# Nanobody mutations at the strand and helix face of Pcc1

The nanobody covered a surface of Pcc1, a rosid protein annotated as a transcription factor, where an exposed β-strand ran alongside a helix. The strand offered backbone groups for hydrogen bonding, while strand and helix together presented a largely hydrophobic patch with charged residues at its edges.

Target sequence: MATPPQWEFSCDMEMYFGSEENASIVYAALAVDKELQPDKVKRLMTVSDGKLSVHFEATEARFLRASFSAFVDVLTLATKTIEEFGQVMKL

Starting nanobody: EVQLVESGGGLVQPGGSLRLSCAASRFPFQFIAMYWVRQAPGKGLEWVSEISHDGSDKKYPDSVKGRFTISRDNAKNTLYLQMNSLRPEDTAVYYCAALLRRSSSSDDFALDYRGQGTLVTVSS

Predicted structure:
């Protein structure tokens, strides 16, 4: 028996940035984006102890894929900032 | 866009060994836990190994524990799976993946951030 689609598609990502400060920087960069289709995709993020945890749910796999792809793009930019700060602080 | 490329698969006899590699690019590999998964013919995806971002925590299911070893080299953006004491039931396409295990669904979309896979065949 098929039921109507609901939040059938989900995934989690866990990331470690070594410090609460770095994790909060990445969180802030990711939090700028608003969910454009909240009836199709949900994103929940938490920061604790240098760890960023993200949970996605979607009504269809394509929405989950699109949201995750956009998330990775922003994540990549945010982590480059952390790496640059790390090199500066080594001096 | 995330890019993962697996290699190192092949035909091997029972009891043999193989080392798989996964070259990662276009995402911040050093911050992210990585996974190996496999798909045997006619079966769903099976989790095979997990490694934390810095390599300090490694996990395996009982089916491969003691025979497989996951490792990573963050300087080279590369993930590895050393497979020893191979058995016919280890025959599968092996994938590396950047997404964490899902909590609620059999849809392995999370593994869309995986490579094309590398075939391991264990046969006499």
């Amino acid at each position: 028996m098929a039921t109507p689609p609901q939040w059938e598609f989900s995934c989690d990502m866990e990331m470690y940035f070594g410090s609460e400060e770095n994790a909060s920087i990445v969180y802030a960069a990711l939090a700028v984006d608003k969910e454009l289709q909240p009836d199709k995709v949900k994103r929940l993020m938490t920061v604790s102890d240098g760890k960023l945890s993200v949970h996605f749910e979607a009504t269809e796999a394509r929405f989950l894929r699109a949201s995750f792809s956009a998330f990775v793009d922003v994540l990549t930019l945010a982590t480059k900032t952390i790496e640059e700060f790390g090199q500066v602080m080594k001096l | 866009e995330v890019q993962l490329v697996e290699s190192g698969g092949g035909l091997v006899q029972p009891g043999g060994s193989l080392r798989l590699s996964c070259a990662a690019s276009r995402f911040p590999f050093q911050f992210i836990a990585m996974y190996w998964v496999r798909q045997a013919p006619g079966k769903g995806l099976e989790w095979v190994s997990e490694i934390s971002h810095d390599g300090s925590d490694k996990k395996y299911p009982d089916s491969v524990k003691g025979r497989f070893t996951i490792s990573r080299d963050n300087a080279k953006n590369t993930l590895y799976l050393q497979m020893n004491s191979l058995r016919p039931e280890d025959t599968a396409v092996y994938y590396c993946a950047a997404l964490l295990r899902r909590s609620s669904s059999s849809d392995d979309f999370a593994l869309d951030y995986r490579g094309q896979g590398t075939l391991v065949t264990v046969s006499s």

At the start, binder CDR1 lay against target Met13, Tyr16, Phe17 and the helix from Leu75 to Glu83, while CDR3 reached target Asp12, Met13, Arg65, Phe68 and Ser69. Numbering is sequential along each chain and follows no antibody scheme.

All structures and outcomes here were predicted computationally, and none was checked by experiment. Each step was built on and compared with the reference, meaning the best design up to that point.

## Step 1: His53Arg and Leu100Val

His53Arg with Leu100Val was predicted to impair binding, so the starting design remained the reference. In CDR2, His53 had rested against target Tyr16, and in CDR3, Leu100 had shared a backbone hydrogen bond with target Asp12. The variant could not be placed reliably on the target. Arginine may have suited the tyrosine ring less well, or β-branched valine may have altered the loop.

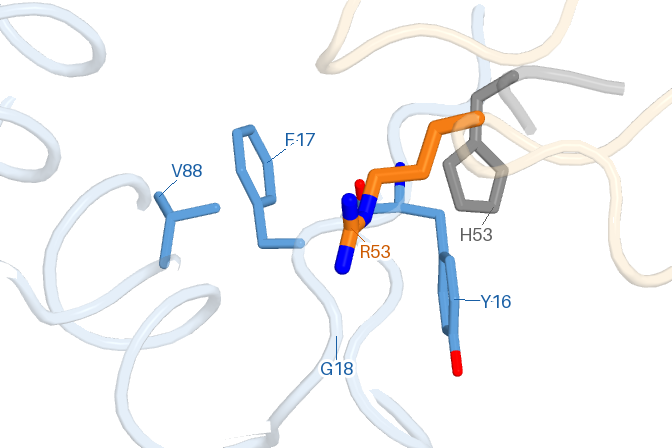
His53Arg near target Tyr16 and Phe17, with the old side chain in gray, the new one in orange and target residues in blue. Here and below, any dashes link polar atoms that lie close in one sampled model; the text counts only contacts that most of the models share.

## Step 2: Phe27Leu and Arg102Thr

Together, Phe27Leu and Arg102Thr improved predicted binding, and both were carried forward. In CDR1, Phe27 had grazed target Val72 and Thr76, whereas leucine grazed only Thr76. In CDR3, both arginine and threonine lay lightly against the target strand around Ser10. Binder Leu111 gained packing against target Leu64, but binder Pro28 left target Thr76, and binder Leu100 lost its backbone bond to target Asp12. These mixed changes did not clearly explain the gain.

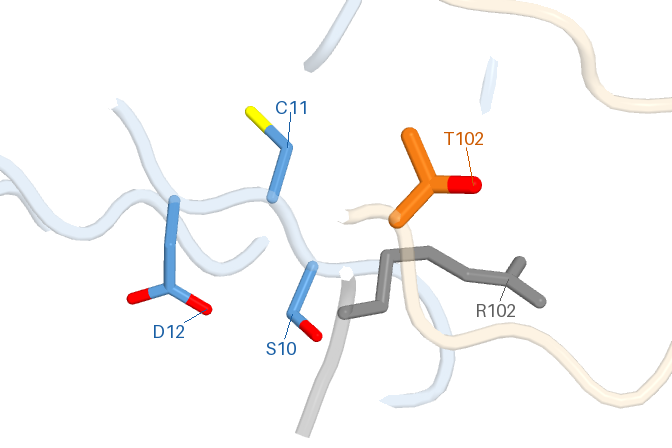
Arg102Thr beside target Ser10, Cys11 and Asp12.

## Step 3: Leu27Phe and Thr102Phe

Leu27Phe and Thr102Phe left predicted binding essentially unchanged and were not kept. Neither ring engaged much: Phe27 brushed target Val72 and Thr76, and Phe102 brushed target Ser10. Elsewhere, binder Phe109 settled against target Cys11 and Phe68, and binder Asp112 formed a salt bridge with target Arg65, while binder Leu111 left target Leu64. The added contacts brought no net benefit.

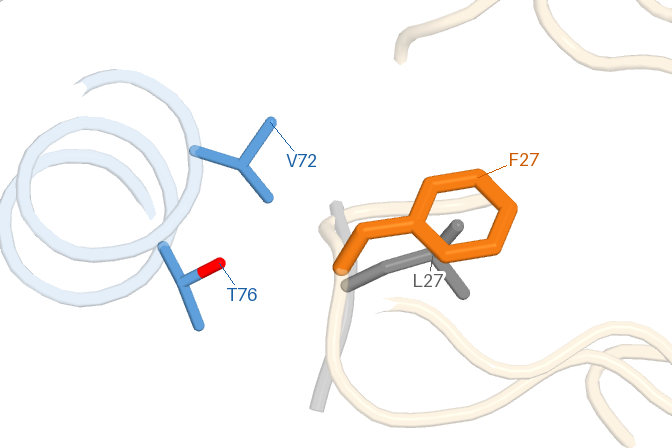
Leu27Phe beside target Val72 and Thr76.

## Step 4: Ile32Phe and Arg101Pro

Ile32Phe with Arg101Pro was predicted to improve binding greatly, and this design became the reference. Where Ile32 in CDR1 had touched target Met13, phenylalanine reached target Met15 and Leu75, bridging strand and helix. Binder Ala33 gained a backbone bond with target Glu14, and binder Val2 and Leu27 packed against target Phe68 and Val72, respectively. The hydrogen bond from binder Gln30 to target Glu83 was lost.

In CDR3, Pro101 made only glancing contact, as arginine had. The larger ring at 32 may have filled the hydrophobic patch better, and proline may have stiffened CDR3, but their contributions were not separated.

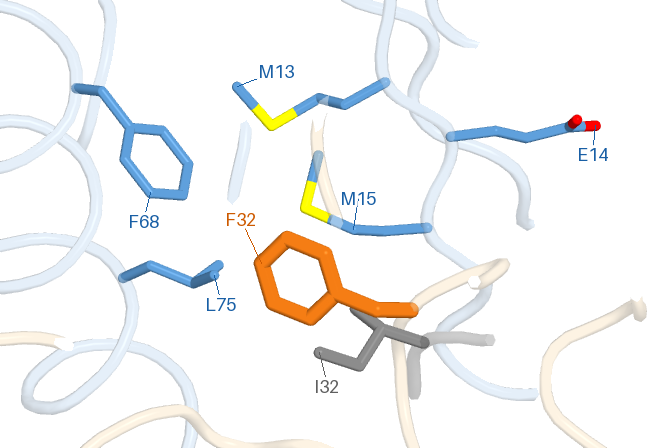
Ile32Phe among target Met13, Met15, Phe68 and Leu75.

## Step 5: Thr102Phe and Asp112Val

The CDR3 mutations Thr102Phe and Asp112Val severely impaired predicted binding and were discarded. In the new reference, Thr102 hydrogen-bonded to both the backbone and the side chain of target Ser10 and lay against Cys11 and Asp12. Binder Asp112 sat against target Arg65. No dependable arrangement emerged for the variant, but losing both a hydroxyl and a negative charge near arginine was a plausible cause.

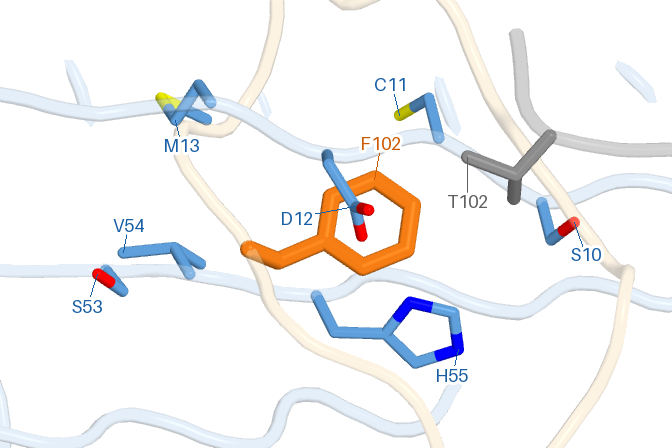
Thr102Phe, overlaid on the earlier design's pose, near target Ser10, Asp12 and His55.

## Step 6: Phe32Asn and Tyr113Trp

With Phe32Asn and Tyr113Trp, predicted binding was again greatly impaired, and the reference stood. Phe32 had covered target Met15 and Leu75. Tyr113, in CDR3, had lain against target Leu64, Arg65 and Phe68 and hydrogen-bonded to the Arg65 backbone. The variant's position on the target was uncertain. Polar asparagine probably matched the hydrophobic patch poorly, and tryptophan may have been too bulky beside the helix.

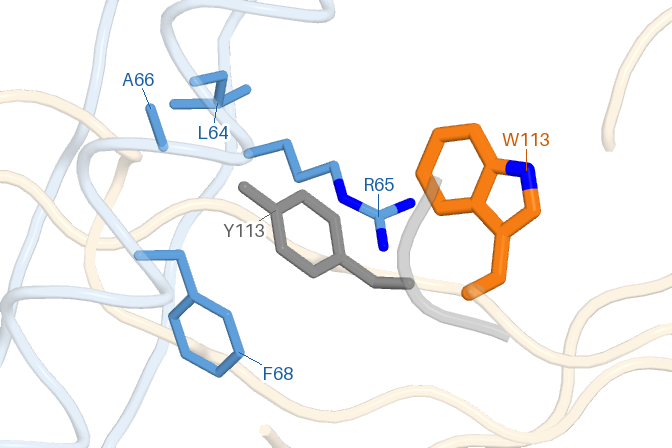
Tyr113Trp, overlaid on the earlier design's pose, near target Leu64, Arg65 and Phe68.

## Step 7: Phe31Asn and His53Val

Phe31Asn plus His53Val was predicted to impair binding, and neither was retained. In CDR1, Asn31 preserved the backbone pairing with target Tyr16 and the contact with Phe17, even adding a hydrogen bond to the Tyr16 backbone. However, it no longer reached target Thr79, and binder Leu27 came away from target Val72. Val53 still touched target Tyr16. The extra hydrogen bond apparently did not make up for reduced packing on the helix.

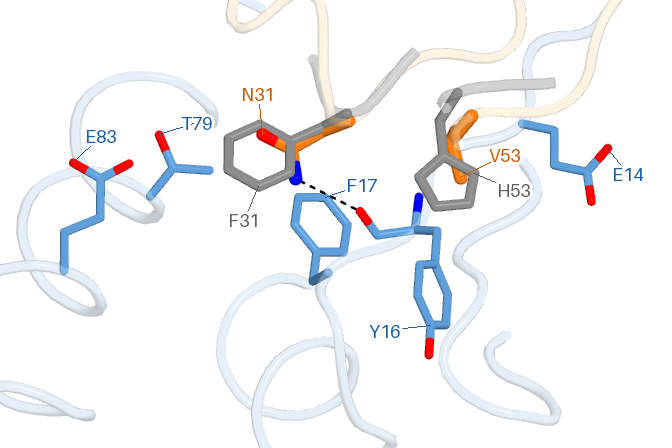
Phe31Asn and His53Val around target Tyr16, Phe17 and Thr79.

## Step 8: Leu27Phe and Thr102Arg

Restoring two starting residues through Leu27Phe and Thr102Arg impaired predicted binding, so the reference was unchanged. Phe27 only skimmed target Val72, against which leucine had packed. Arg102 kept the backbone pairing with target Ser10 and made a salt bridge to Asp12, but lacked threonine's other hydrogen bonds. Binder Ser105 also lost its bond to the backbone of target Glu8. The new charge pair seemingly could not offset these losses.

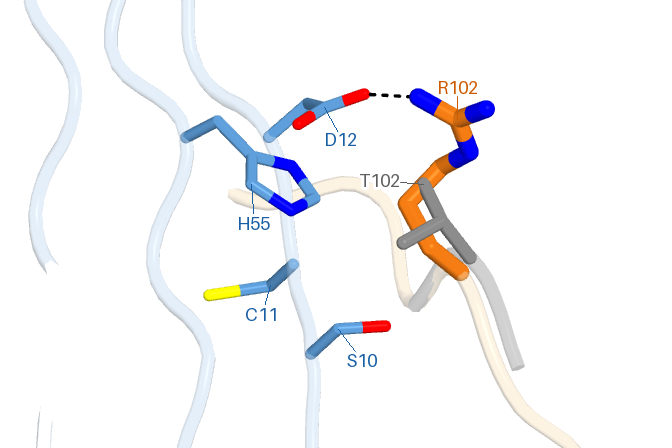
Thr102Arg beside target Ser10, Asp12 and His55.

## Step 9: Leu100Asn and Ser105His

Leu100Asn and Ser105His, both in CDR3, were predicted to impair binding sharply and were dropped. Asn100 retained the backbone bond with target Asp12. His105 merely brushed target Glu8 and Phe9, without serine's hydrogen bond to the Glu8 backbone. Packing also disappeared between binder Ala33 and target Glu14, and between binder Thr102 and target Cys11, suggesting a looser fit along the strand.

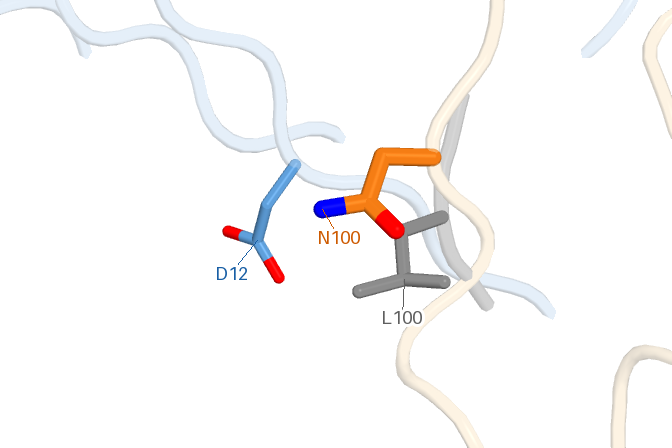
Leu100Asn beside target Asp12.

## Step 10: Leu27Phe and Thr102Tyr

Combining Leu27Phe with Thr102Tyr impaired modelled binding, and the reference held. Phe27 again made little contact with target Val72. Tyr102 lay against target Ser10 and kept the backbone pairing, but gave up the other bonds to Ser10 and the packing against Cys11 and Asp12. Its hydroxyl probably sat too far from the backbone to replace threonine's.

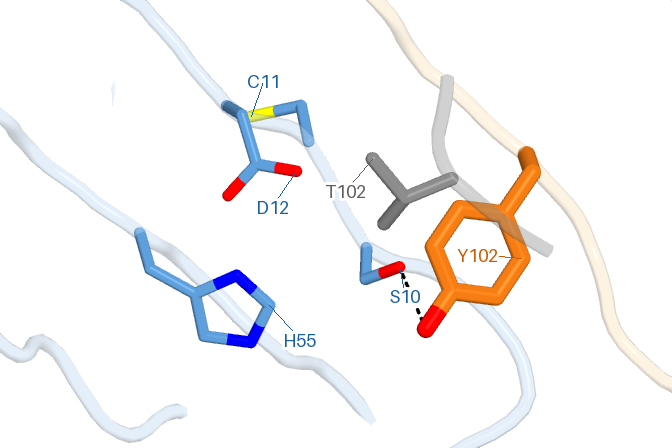
Thr102Tyr beside target Ser10, Cys11 and Asp12.

## Step 11: Phe31Tyr and Thr102Phe

For Phe31Tyr with Thr102Phe, the prediction was impaired binding, and the pair was set aside. Tyr31 kept phenylalanine's contacts, and both it and binder Gln30 gained hydrogen bonds to target Glu83. Phe102 lay against target Asp12 and His55 but held Ser10 through backbone pairing alone, and binder Ser105 lost its bond to target Glu8. The losses in CDR3 may have outweighed the gains in CDR1.

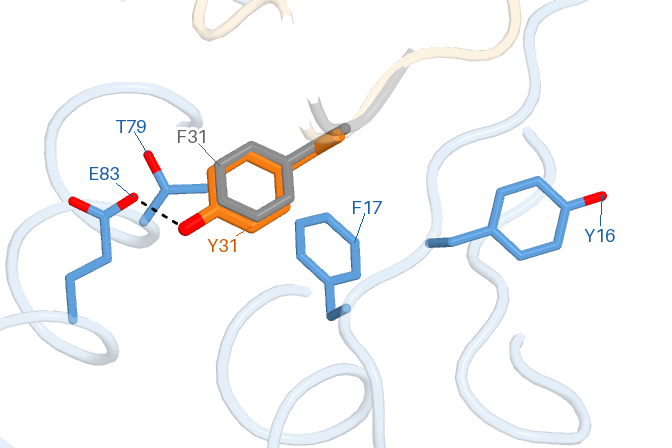
Phe31Tyr near target Tyr16, Phe17, Thr79 and Glu83.

## Step 12: Tyr35Ala and Tyr113Arg

Tyr35Ala and Tyr113Arg heavily impaired predicted binding and were not adopted. Tyr35, in CDR1, had just reached target Glu14, and alanine made no consistent contact. Arg113 left tyrosine's site and only grazed target Asp73. The nanobody shifted, with its Pro28 and Phe31 gaining contacts while its Val2 and Leu27 lost their packing on the target helix. A positive charge near target Arg65 may have been unfavorable, and removing Tyr35 may have weakened support for the binder's loops.

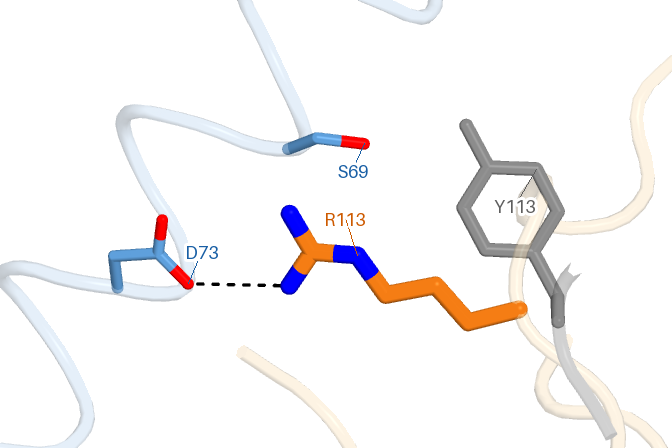
Tyr113Arg near target Ser69 and Asp73, with the old binder overlaid on the new pose.

## Step 13: Phe31Leu and Leu99Thr

Phe31Leu with Leu99Thr was predicted to impair binding severely, leaving the reference in place. Phe31 had packed against target Phe17 and Thr79, and Leu99, in CDR3, against target Cys11, Met13 and Phe68. The variant yielded no trustworthy complex. Shrinking both side chains, and making one polar, probably left the hydrophobic patch poorly covered.

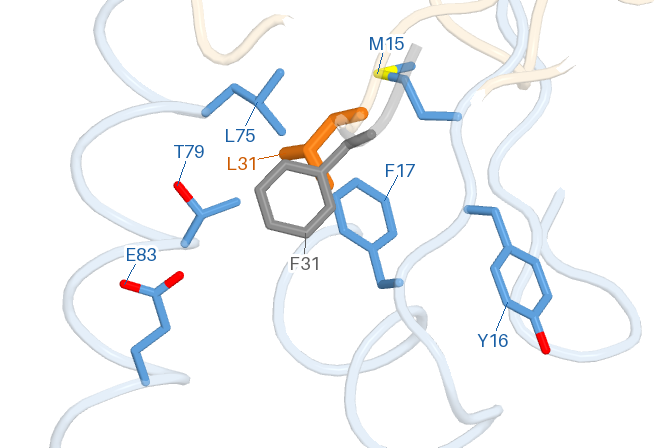
Phe31Leu, overlaid on the earlier design's pose, near target Tyr16, Phe17 and Thr79.

## Step 14: Phe32Met and Phe109Trp

Phe32Met and Phe109Trp made little difference to predicted binding and were not carried forward. Met32 retained contact with target Met15 but not Leu75. In CDR3, Phe109 had rested against target Ala61 and Leu64, whereas tryptophan only brushed target Cys11. Binder Val2, Leu27 and Tyr113 also lost contacts with the helix. The neutral result was hard to explain from these losses, although methionine did keep position 32 hydrophobic.

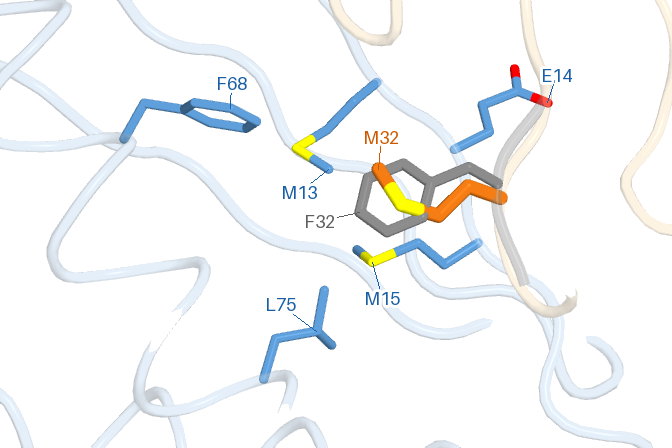
Phe32Met among target Met13, Met15, Phe68 and Leu75.

## Step 15: Phe31Tyr and Tyr113Leu

Phe31Tyr with Tyr113Leu was predicted to improve binding, and both entered the reference. Tyr31 maintained the contacts with target Tyr16, Phe17 and Thr79 and added a hydrogen bond to Glu83, a natural partner for its hydroxyl. Leu113 gave up tyrosine's contacts for a light touch on target Arg65, and binder Asp112 stopped packing there.

The bond to Glu83 was the most visible gain, though neither mutation was tried alone. Because step 11 also contained Tyr31, the opposite outcomes pointed to the accompanying mutations at 102 and 113.

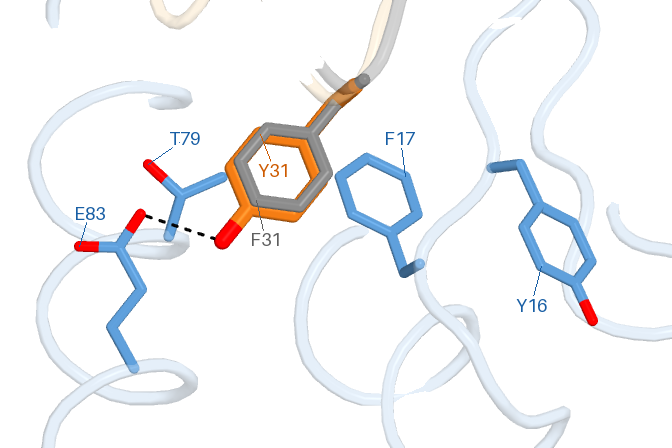
Phe31Tyr beside target Tyr16, Phe17, Thr79 and Glu83.

## Step 16: Pro28Met and Gln30Phe

The CDR1 mutations Pro28Met and Gln30Phe greatly impaired predicted binding and were rejected. Met28 extended proline's contact with target Leu75 to Thr76 and Thr79, but Phe30 could not reproduce glutamine's hydrogen bond to target Glu83. Binder Val2 lost its packing against target Phe68 and Val72, as did binder Leu27 against Val72. Proline may have been holding the loop in a shape that supported those contacts.

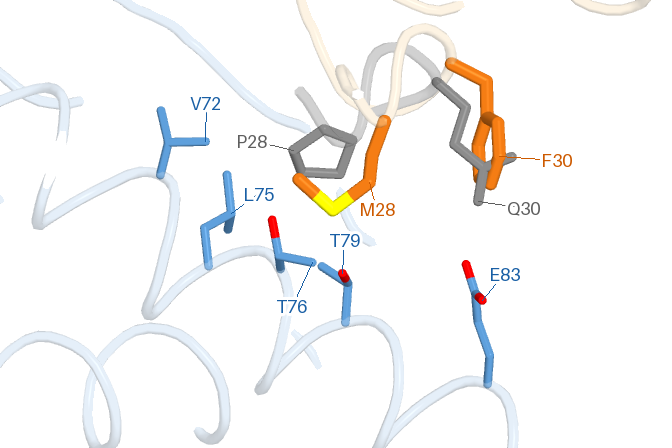
Pro28Met and Gln30Phe along target Leu75, Thr76, Thr79 and Glu83.

## Step 17: Phe32Ala and Thr102Ala

Trimming two side chains with Phe32Ala and Thr102Ala was predicted to impair binding, and neither change was kept. Ala32 only skimmed target Met13 to Met15 and fell short of Leu75. Ala102 preserved the backbone pairing with target Ser10 but lost the other hydrogen bonds and the contact with Asp12. Backbone pairing seemingly needed support from the side chains.

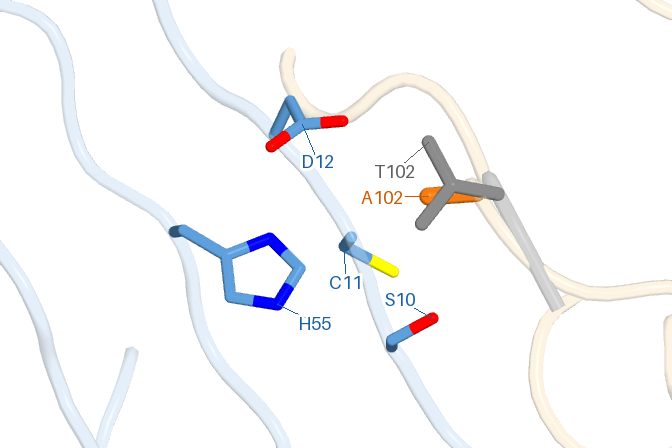
Thr102Ala beside target Ser10, Cys11 and Asp12.

## The design with Phe27Leu, Phe31Tyr, Ile32Phe, Arg101Pro, Arg102Thr and Tyr113Leu

The best design came from step 15 and included the mutations from steps 2 and 4. It was predicted to bind far better than the starting nanobody, and its interface was modelled with confidence.

Final sequence: EVQLVESGGGLVQPGGSLRLSCAASRLPFQYFAMYWVRQAPGKGLEWVSEISHDGSDKKYPDSVKGRFTISRDNAKNTLYLQMNSLRPEDTAVYYCAALLPTSSSSDDFALDLRGQGTLVTVSS

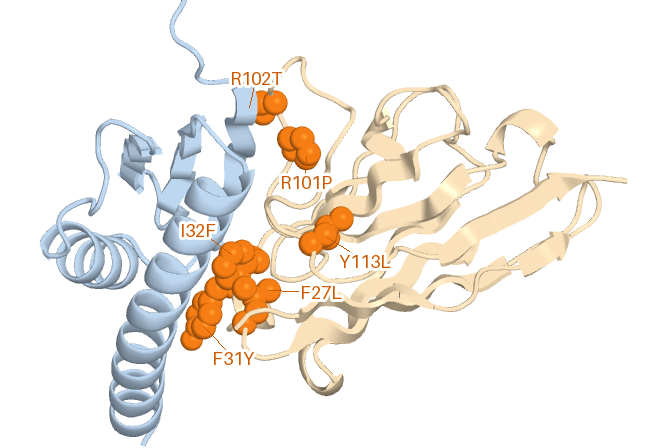
The whole final complex, with the target in pale blue, the binder in pale orange and side chains that differ from the start as orange spheres.

## What the predictions favored

The predictions favored a binder that paired its backbone with the target strand while covering the adjacent hydrophobic patch. Binder positions 31, 33, 100 and 102 paired with target Tyr16, Glu14, Asp12 and Ser10, respectively. Nonpolar binder residues Val2, Leu27, Pro28, Phe32 and Leu99 covered the patch.

On the binder, position 32 suited a large hydrophobic side chain, with phenylalanine retained and methionine apparently tolerated. Position 31 favored an aromatic ring, and tyrosine there joined Gln30 in bonding to target Glu83. Once Phe32 and Pro101 were present, position 102 favored threonine, compact and able to hydrogen-bond to target Ser10. Position 113 accepted tyrosine or leucine.

Because mutations came in pairs, the choices to avoid remained inferences: small or polar residues at 32, a polar one at 99, nonaromatic ones at 31, bulky replacements for Thr102 or Ser105, arginine or tryptophan at 113, and the loss of Pro28 with Gln30. An added salt bridge or hydrogen bond generally did not improve predicted binding when the fit along the strand or helix loosened with it.